# Designing a minibinder for a PIN-family toxin

The target is a putative PIN-family toxin component of a Desulfovibrionales toxin-antitoxin system, possibly a single domain of it.

Target sequence: MTKAERFVIDSNVLISAALRASGPPAGLLEALHRSTAVLLFSHETQAELVSRLMKNKFDRYVSVPMRQRFLAQLDAVSEYVPIVNRPMGCRDPEDDIFLETAVNGNADCLITGDKDLLAMHPFQGIPILLPAQGLMLFFSG

Starting binder, 73 residues: SKDYVKIYDYMQDRVKERHGLSDDEADEALYEIFAEVFDAGPDSWKDVLFEELIEELGMSEEEARDVVEALAQ

Predicted structure:
Amino acid sequence: MTKAERFVIDSNVLISAALRASGPPAGLLEALHRSTAVLLFSHETQAELVSRLMKNKFDRYVSVPMRQRFLAQLDAVSEYVPIVNRPMGCRDPEDDIFLETAVNGNADCLITGDKDLLAMHPFQGIPILLPAQGLMLFFSG
Amino acid sequence: SKDYVKIYDYMQDRVKERHGLSDDEADEALYEIFAEVFDAGPDSWKDVLFEELIEELGMSEEEARDVVEALAQ
Repeated sequence: MTKAERFVIDSNVLISAALRASGPPAGLLEALHRSTAVLLFSHETQAELVSRLMKNKFDRYVSVPMRQRFLAQLDAVSEYVPIVNRPMGCRDPEDDIFLETAVNGNADCLITGDKDLLAMHPFQGIPILLPAQGLMLFFSG
Repeated sequence: SKDYVKIYDYMQDRVKERHGLSDDEADEALYEIFAEVFDAGPDSWKDVLFEELIEELGMSEEEARDVVEALAQ
């Protein structure tokens, strides 16, 4: 098995992992942190995550300091990839930045729960997988 | 490219059939299995997965071995 090393993870998956300590999003993140894998961000995908995760509506679930710690932990395993906001063909154009980040970053995998993105699998040879499917990539260590 | 989407789909179909689950319920069940397999570590994951494929998905020993070998490649 070729080891998957370079991951783009959609904001909803990361937000879910930040809000719940268990379940597929959190489990995948734990596996990623225990491996040599890197998390690919563009400025645009990172900005979307920060903007959404730091909204006041999450204050009653996870404190601001804890959400900031979560972002710092992600940053520790992140690599930045430049994009130019090119259309990629998503049904929701706001999702194009994840595909462009994956293509420009030579991602081994894009992780999402979004059925519209999953239906585009494989995108230019890049697998688009559910978090639980992604966890299989880490069974061997 | 790897066929782990196809391997996953095969497992999803089997757990749905065995337990009468929806797609979402099957994904949850598979996640619980996969979390246990991952937690077993690199020396034990094959044995743990093999047992779960038989017990929870109703696979024959031959089918379970084929799935484990495919994921181990």

The site is a largely helical surface joining the target's Gly23–Arg34 stretch to its C-terminal region, including Leu135, Met136 and Phe139. The binder faces it with its first three helices. Every structure and outcome here is a computed prediction, and none is a laboratory measurement.

## Round 1: p.Asp27Gly

Suppose we keep only variants that improve binding. Does p.Asp27Gly qualify?

Result: No, predicted binding falls sharply. The binder's Asp27, in helix 2, only grazes target Leu130, yet with glycine no reliable complex emerges. So faint a contact explains little; glycine's flexibility may destabilize the helix.

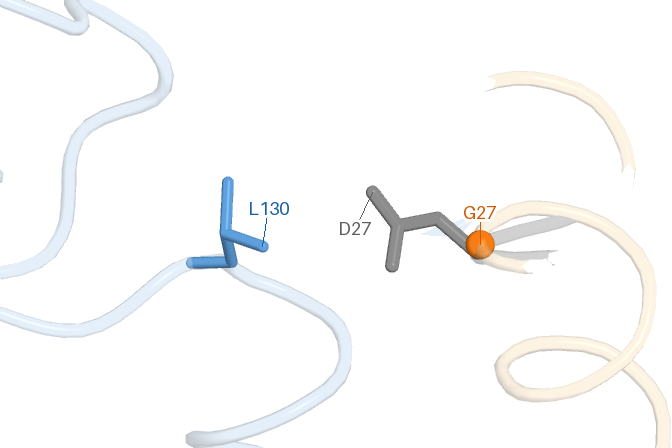
p.Asp27Gly is overlaid on the earlier pose near Leu130, with the old side chain gray, the new residue orange and target residues blue. Dashes in these pictures mark polar contacts in a single prediction; the text goes by what most predictions agree on, which may be fewer bonds.

## Round 2: p.Tyr8Asn

Does p.Tyr8Asn weaken or strengthen the association?

Result: It greatly weakens the predicted association. In binder helix 1, Tyr8 rests against target Ala132, Gln133 and Met136. Small, polar asparagine probably cannot cover that surface, and the binder's placement becomes uncertain.

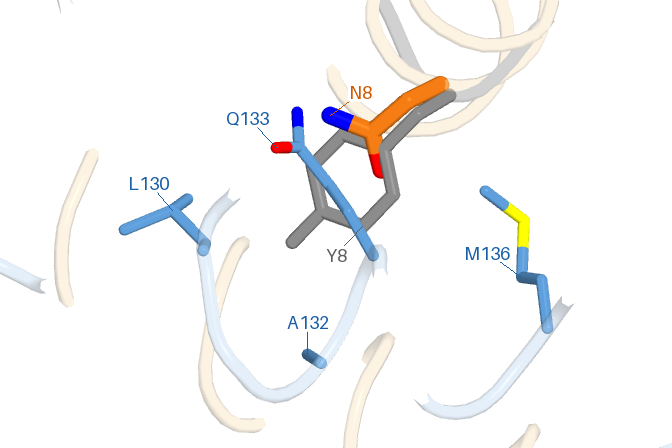
p.Tyr8Asn is overlaid on the earlier pose beside target Leu130, Ala132, Gln133 and Met136.

## Round 3: p.Ala35Tyr

How would you rate p.Ala35Tyr: helpful, harmful or neutral?

Result: Helpful, with a large predicted gain. Ala35, in binder helix 2, hardly reaches target Leu135. Tyrosine extends to target Glu30, lying against it and forming a hydrogen bond, which plausibly makes an underused position an anchor. This variant becomes the current lead.

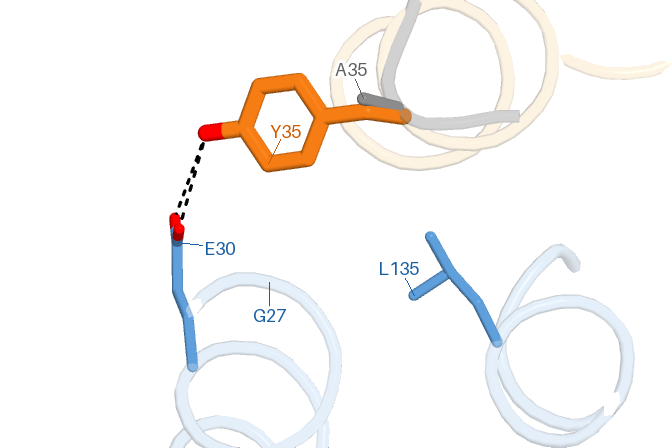
p.Ala35Tyr is shown with target Gly27, Glu30 and Leu135.

## Round 4: p.Pro42Leu + p.Leu71Tyr

How would p.Pro42Leu + p.Leu71Tyr change engagement with the target?

Result: Modelled engagement is much weaker, with no dependable pose. The binder's loop residue Pro42 skims target Phe139 and Ser140, while Leu71 in helix 4 meets Met136 and Phe139. Losing proline may loosen the loop, or tyrosine may crowd a nonpolar spot; the pair cannot tell us which.

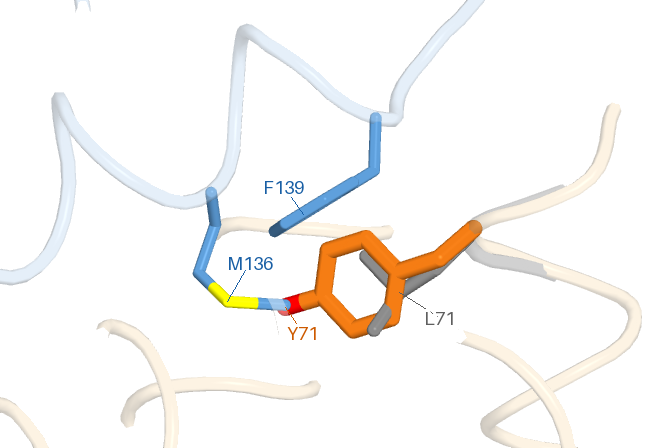
p.Leu71Tyr is shown with target Met136 and Phe139.

## Round 5: p.Leu71Phe

What is the binding verdict on p.Leu71Phe?

Result: Unfavorable, as predicted binding weakens. Phenylalanine keeps leucine's contacts with target Met136 and Phe139, but Phe139 loses the binder's Phe38 and meets Leu49 instead. A ring at position 71 seems to disturb neighboring packing.

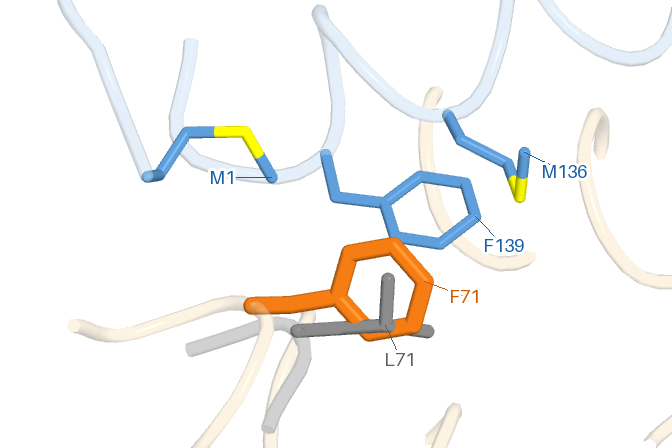
p.Leu71Phe is shown with target Met1, Met136 and Phe139.

## Round 6: p.Phe34Tyr + p.Tyr35Val + p.Val37Ser

Does p.Phe34Tyr + p.Tyr35Val + p.Val37Ser do anything to binding?

Result: Yes, predicted binding drops steeply and no convincing complex forms. In the lead's helix 2, Phe34 covers target Ala132, Leu135, Met136 and Phe139, Tyr35 bonds to Glu30, and Val37 touches Phe139. The mutations bring hydroxyls to a greasy patch and remove the Glu30 partner, so any could contribute.

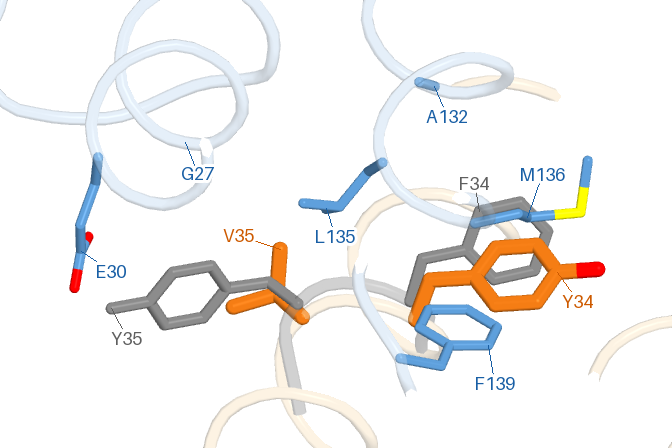
p.Phe34Tyr and p.Tyr35Val are overlaid on the earlier pose near target Glu30, Leu135, Met136 and Phe139.

## Round 7: p.Tyr31Glu + p.Tyr35Phe + p.Leu71Tyr

If only stronger binders are worth keeping, does p.Tyr31Glu + p.Tyr35Phe + p.Leu71Tyr qualify?

Result: No, predicted binding is far weaker and the pose is unresolved. The binder's Tyr31, in helix 2, hydrogen-bonds to the target's Gly23 backbone and lies against Gly23, Pro24 and Leu135. Glutamate puts a charge there, Phe35 lacks a hydroxyl for Glu30, and Tyr71 adds bulk beside Met136 and Phe139. Their effects cannot be separated.

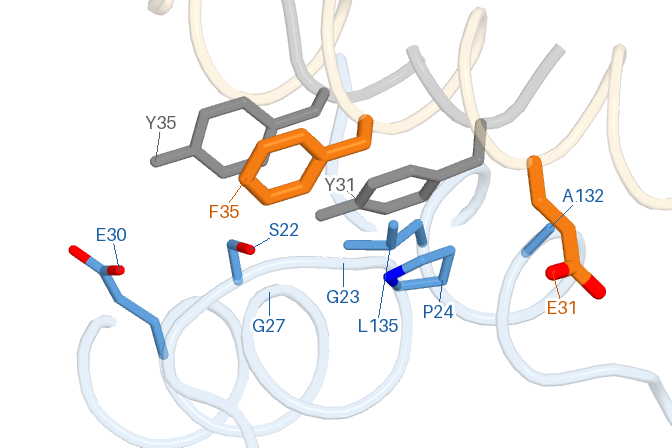
p.Tyr31Glu and p.Tyr35Phe are shown with target Gly23, Pro24, Glu30 and Leu135.

## Round 8: p.Phe34Gln

Is the association weaker or stronger with p.Phe34Gln?

Result: Much weaker, by prediction. The binder's Phe34 sits among target Ala132, Leu135, Met136 and Phe139, and glutamine yields no trustworthy placement. Burying an amide among these nonpolar groups probably costs it water partners without offering replacements.

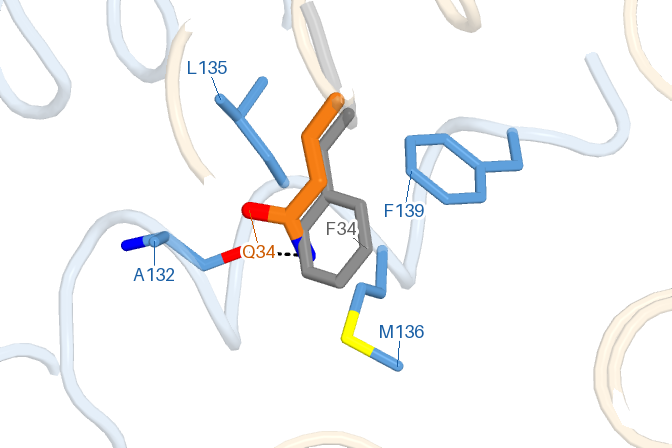
p.Phe34Gln is shown with target Ala132, Leu135, Met136 and Phe139.

## Round 9: p.Met11Asn + p.Asp39Asn

Does p.Met11Asn + p.Asp39Asn help, hurt or make no difference?

Result: It hurts predicted binding badly, leaving no reliable pose. Binder Met11, in helix 1, brushes target Met136, and Asp39, in helix 2, brushes Arg34. These light contacts hardly explain the loss, though Met11 may support the binder's core and Asp39 may be attracted to the arginine.

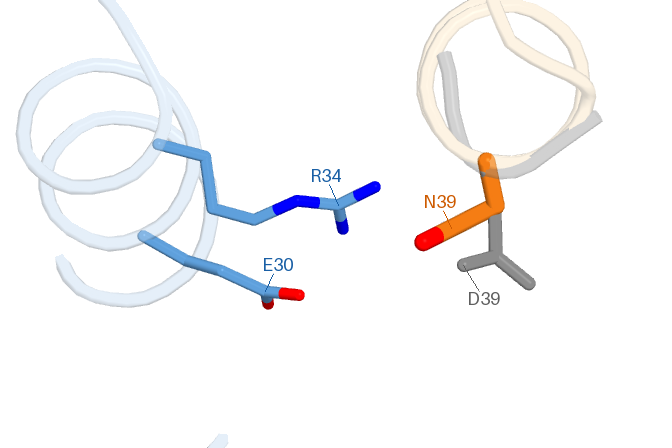
p.Asp39Asn is overlaid on the earlier pose near target Glu30 and Arg34.

## Round 10: p.Phe34Leu + p.Trp45Ser

What would p.Phe34Leu + p.Trp45Ser do to engagement?

Result: It weakens predicted engagement. Binder Leu34 retains target Ala132, Met136 and Phe139 but loses Leu135. In helix 3, Ser45 trades tryptophan's packing against Phe139 and Ser140 for a hydrogen bond to the Phe139 backbone. Binder Tyr4 gains Leu129, but two smaller side chains probably bury less surface, and neither can be blamed alone.

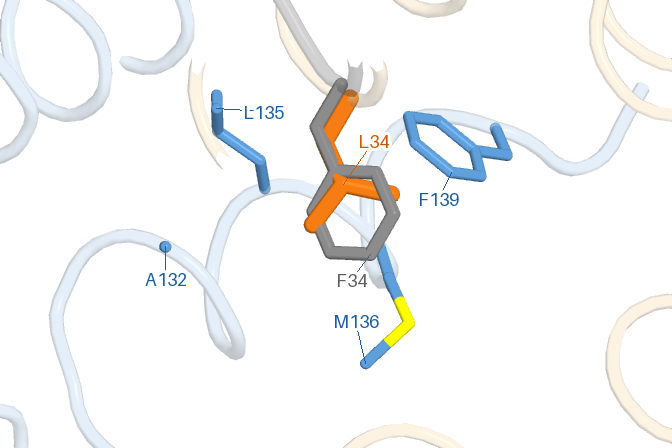
p.Phe34Leu is shown with target Ala132, Leu135, Met136 and Phe139.

## Round 11: p.Tyr35Phe

What verdict does p.Tyr35Phe receive?

Result: Strongly unfavorable for predicted binding. Binder Phe35 lies against target Gly27, Glu30 and Leu135, and Tyr8 gains Ala132, but the hydrogen bond to Glu30 disappears. Since only a hydroxyl is removed, that bond likely supplies much of tyrosine's advantage.

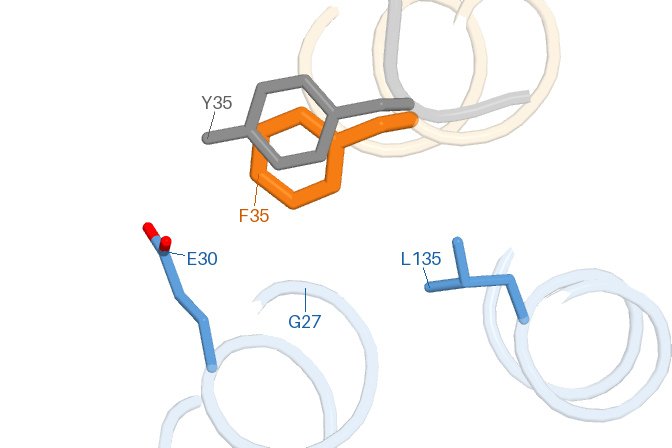
p.Tyr35Phe is shown with target Gly27, Glu30 and Leu135.

## Round 12: p.Phe38Tyr + p.Ser60Thr

Does p.Phe38Tyr + p.Ser60Thr affect binding at all?

Result: Yes, it strengthens predicted binding. In binder helix 2, Tyr38 keeps target Ala31, Leu135 and Phe138 while giving up Arg34 and Phe139. Loop position 60 makes no lasting target contact either way. Binder Tyr8 gains Leu130 and Ala132, Met11 settles against Met136, and Val5 leaves His121.

A shift in seating may explain the gain, though neither mutation is tested alone. Both join Tyr35 in the current lead.

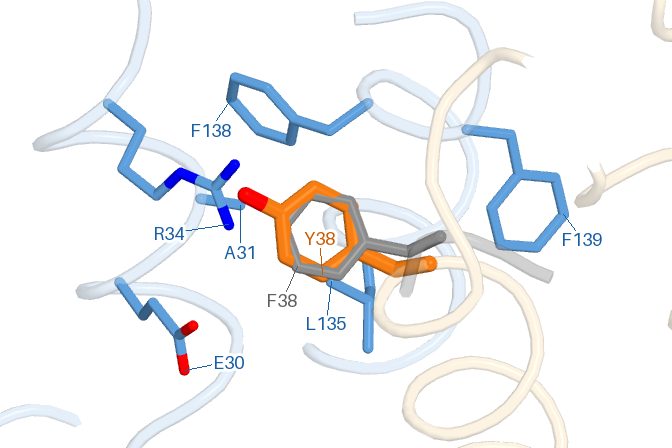
p.Phe38Tyr is shown with target Ala31, Arg34, Leu135, Phe138 and Phe139.

## Round 13: p.Asp13Asn

With room only for improvements, would we keep p.Asp13Asn?

Result: No, predicted binding is essentially flat. Neither side chain at this helix 1 position steadily touches the target, so the charge seems to matter little. Binder Tyr31 picks up target Pro25, but the current lead stands.

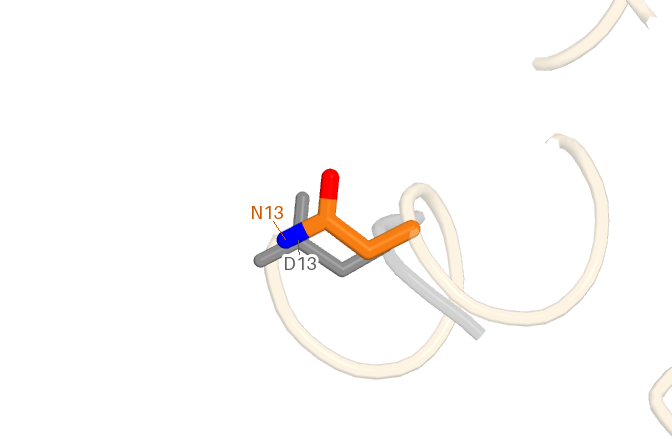
p.Asp13Asn is shown with no target residue close enough to draw.

## Round 14: p.Val5Ser + p.Trp45Met

Does p.Val5Ser + p.Trp45Met loosen or tighten the association?

Result: It loosens the modelled association considerably. Binder Val5 grazes target Leu129 and Gln133, serine only Gln133. Met45 keeps Phe139 but loses Ser140. Elsewhere, binder Phe34 leaves Ala132 and Phe139, and Tyr35 loses its Glu30 hydrogen bond.

New contacts from binder Asp27 to Leu130 and Leu49 to Phe139, and a salt bridge from binder Glu32 to target Arg20, apparently cannot compensate. Either mutation could drive this rearrangement.

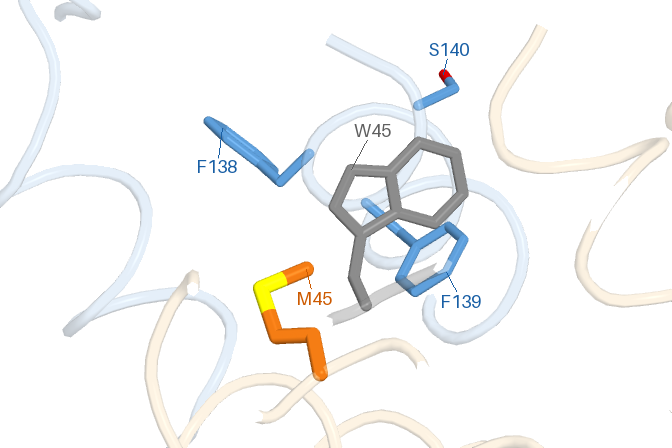
p.Trp45Met is shown with target Phe138, Phe139 and Ser140.

## Round 15: p.Tyr8Asp + p.Leu49Ala

Is p.Tyr8Asp + p.Leu49Ala helpful, harmful or neutral?

Result: Very harmful to predicted binding, with no credible pose. Binder Tyr8 now spans target Leu130, Ala132, Gln133 and Met136, whereas Leu49 in helix 3 only skims Phe139. Aspartate echoes the earlier asparagine, suggesting that short polar groups suit position 8 poorly, although Ala49 may also weaken the binder's core.

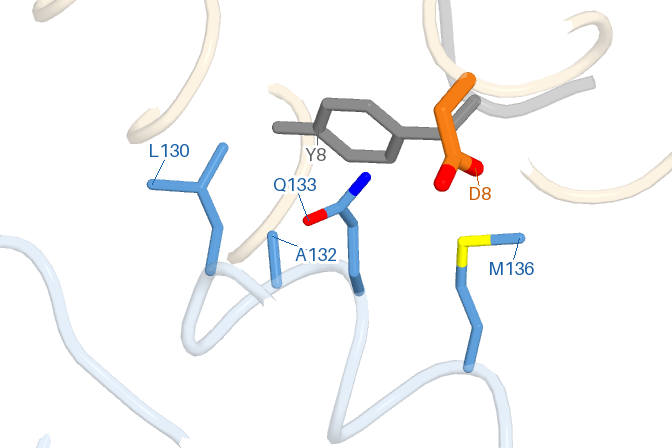
p.Tyr8Asp is overlaid on the earlier pose beside target Leu130, Ala132, Gln133 and Met136.

## Round 16: p.Met11Phe + p.Phe34Leu + p.Ala70Leu

How does engagement respond to p.Met11Phe + p.Phe34Leu + p.Ala70Leu?

Result: Predicted engagement strengthens. Binder Phe11 keeps target Met136, while Leu34 holds Met136 and Phe139 but releases Ala132 and Leu135. Position 70, in helix 4, still has no steady target contact. Binder Val5 regains His121, Tyr38 gains Phe139 and Pro42 meets Ser140; Tyr8 loses Leu130, and Tyr31 loses hydrogen bonds to the Pro24 and Leu28 backbones.

Leu34 also appears in the weaker round 10 variant, so context matters: perhaps the larger Phe11 complements it. No single mutation earns the credit, and all three enter the current lead.

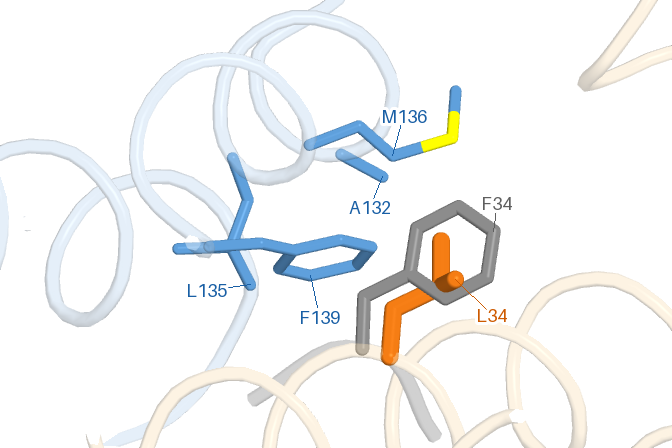
p.Phe34Leu is shown beside target Ala132, Leu135, Met136 and Phe139.

## Round 17: p.Val37Phe

What is the verdict for p.Val37Phe?

Result: Unfavorable, with a large predicted loss. Binder Val37 fits against target Phe139, and phenylalanine leaves the complex without a dependable arrangement. The ring is probably too large for this space.

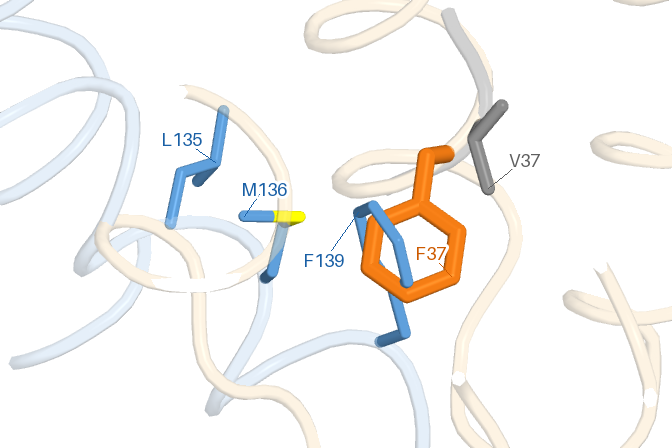
p.Val37Phe is overlaid on the earlier pose near target Leu135, Met136 and Phe139.

## Round 18: p.Val37Ala + p.Asp66Ala

Does p.Val37Ala + p.Asp66Ala make any difference to binding?

Result: Yes, predicted binding is much weaker. Binder Ala37 still touches target Phe139, and position 66 in helix 4 has no steady target contact before or after. Binder Tyr31 and Tyr35 gain Gly27, while Tyr4 loses Leu129 and Pro42 loses Ser140. Alanine may underfill valine's space, but these contacts do not explain the size of the loss, and Ala66 may contribute.

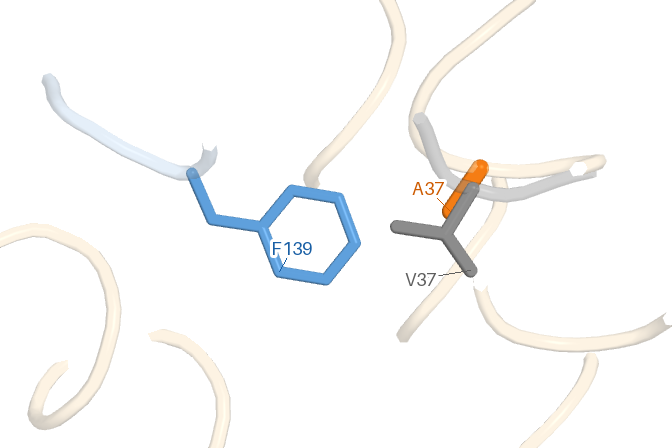
p.Val37Ala is shown with target Phe139.

## The best design and what the target wants

The best design comes from round 16 and carries p.Met11Phe + p.Phe34Leu + p.Ala35Tyr + p.Phe38Tyr + p.Ser60Thr + p.Ala70Leu. Its modelled interface is confident, and its predicted binding far exceeds that of the starting design.

Final sequence: SKDYVKIYDYFQDRVKERHGLSDDEADEALYEILYEVYDAGPDSWKDVLFEELIEELGMTEEEARDVVELLAQ

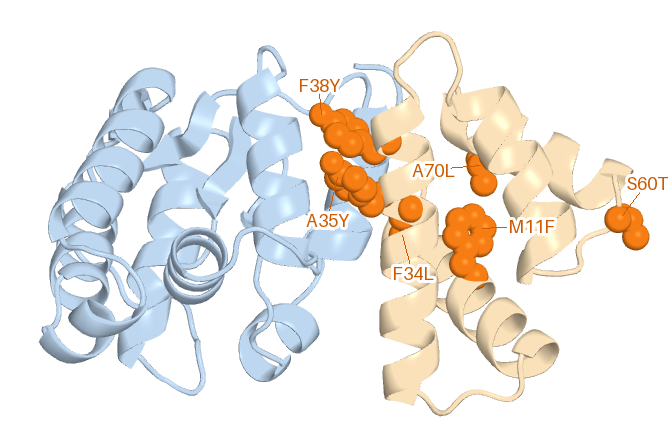
The final complex shows the target in pale blue, the binder in pale orange and the side chains changed from the start as orange spheres.

The predictions favor close nonpolar packing around target Leu135, Met136 and Phe139. Binder Tyr4, Tyr8 and Phe11 cover Met136, while Val37, Tyr38 and Trp45 surround Phe139, and Leu34 touches both. Position 8 appears to need a broad side chain, position 34 a nonpolar one matched to its neighbors, and position 37 one of valine's size. Support for Trp45 comes only from combined mutations.

Beside that patch, the predictions favor tyrosines that both pack and hydrogen-bond. Binder Tyr35, paired with target Glu30, is the clearest case, while Tyr31 reaches the Gly23 backbone. Binder Asp39 remains near the like-charged Glu30, but the only variant neutralizing it also changes Met11 and fares poorly.

The predictions argue against small polar groups at binder position 8, an amide at 34, rings at 37 or 71, glycine at 27 and losing the hydroxyl at 35.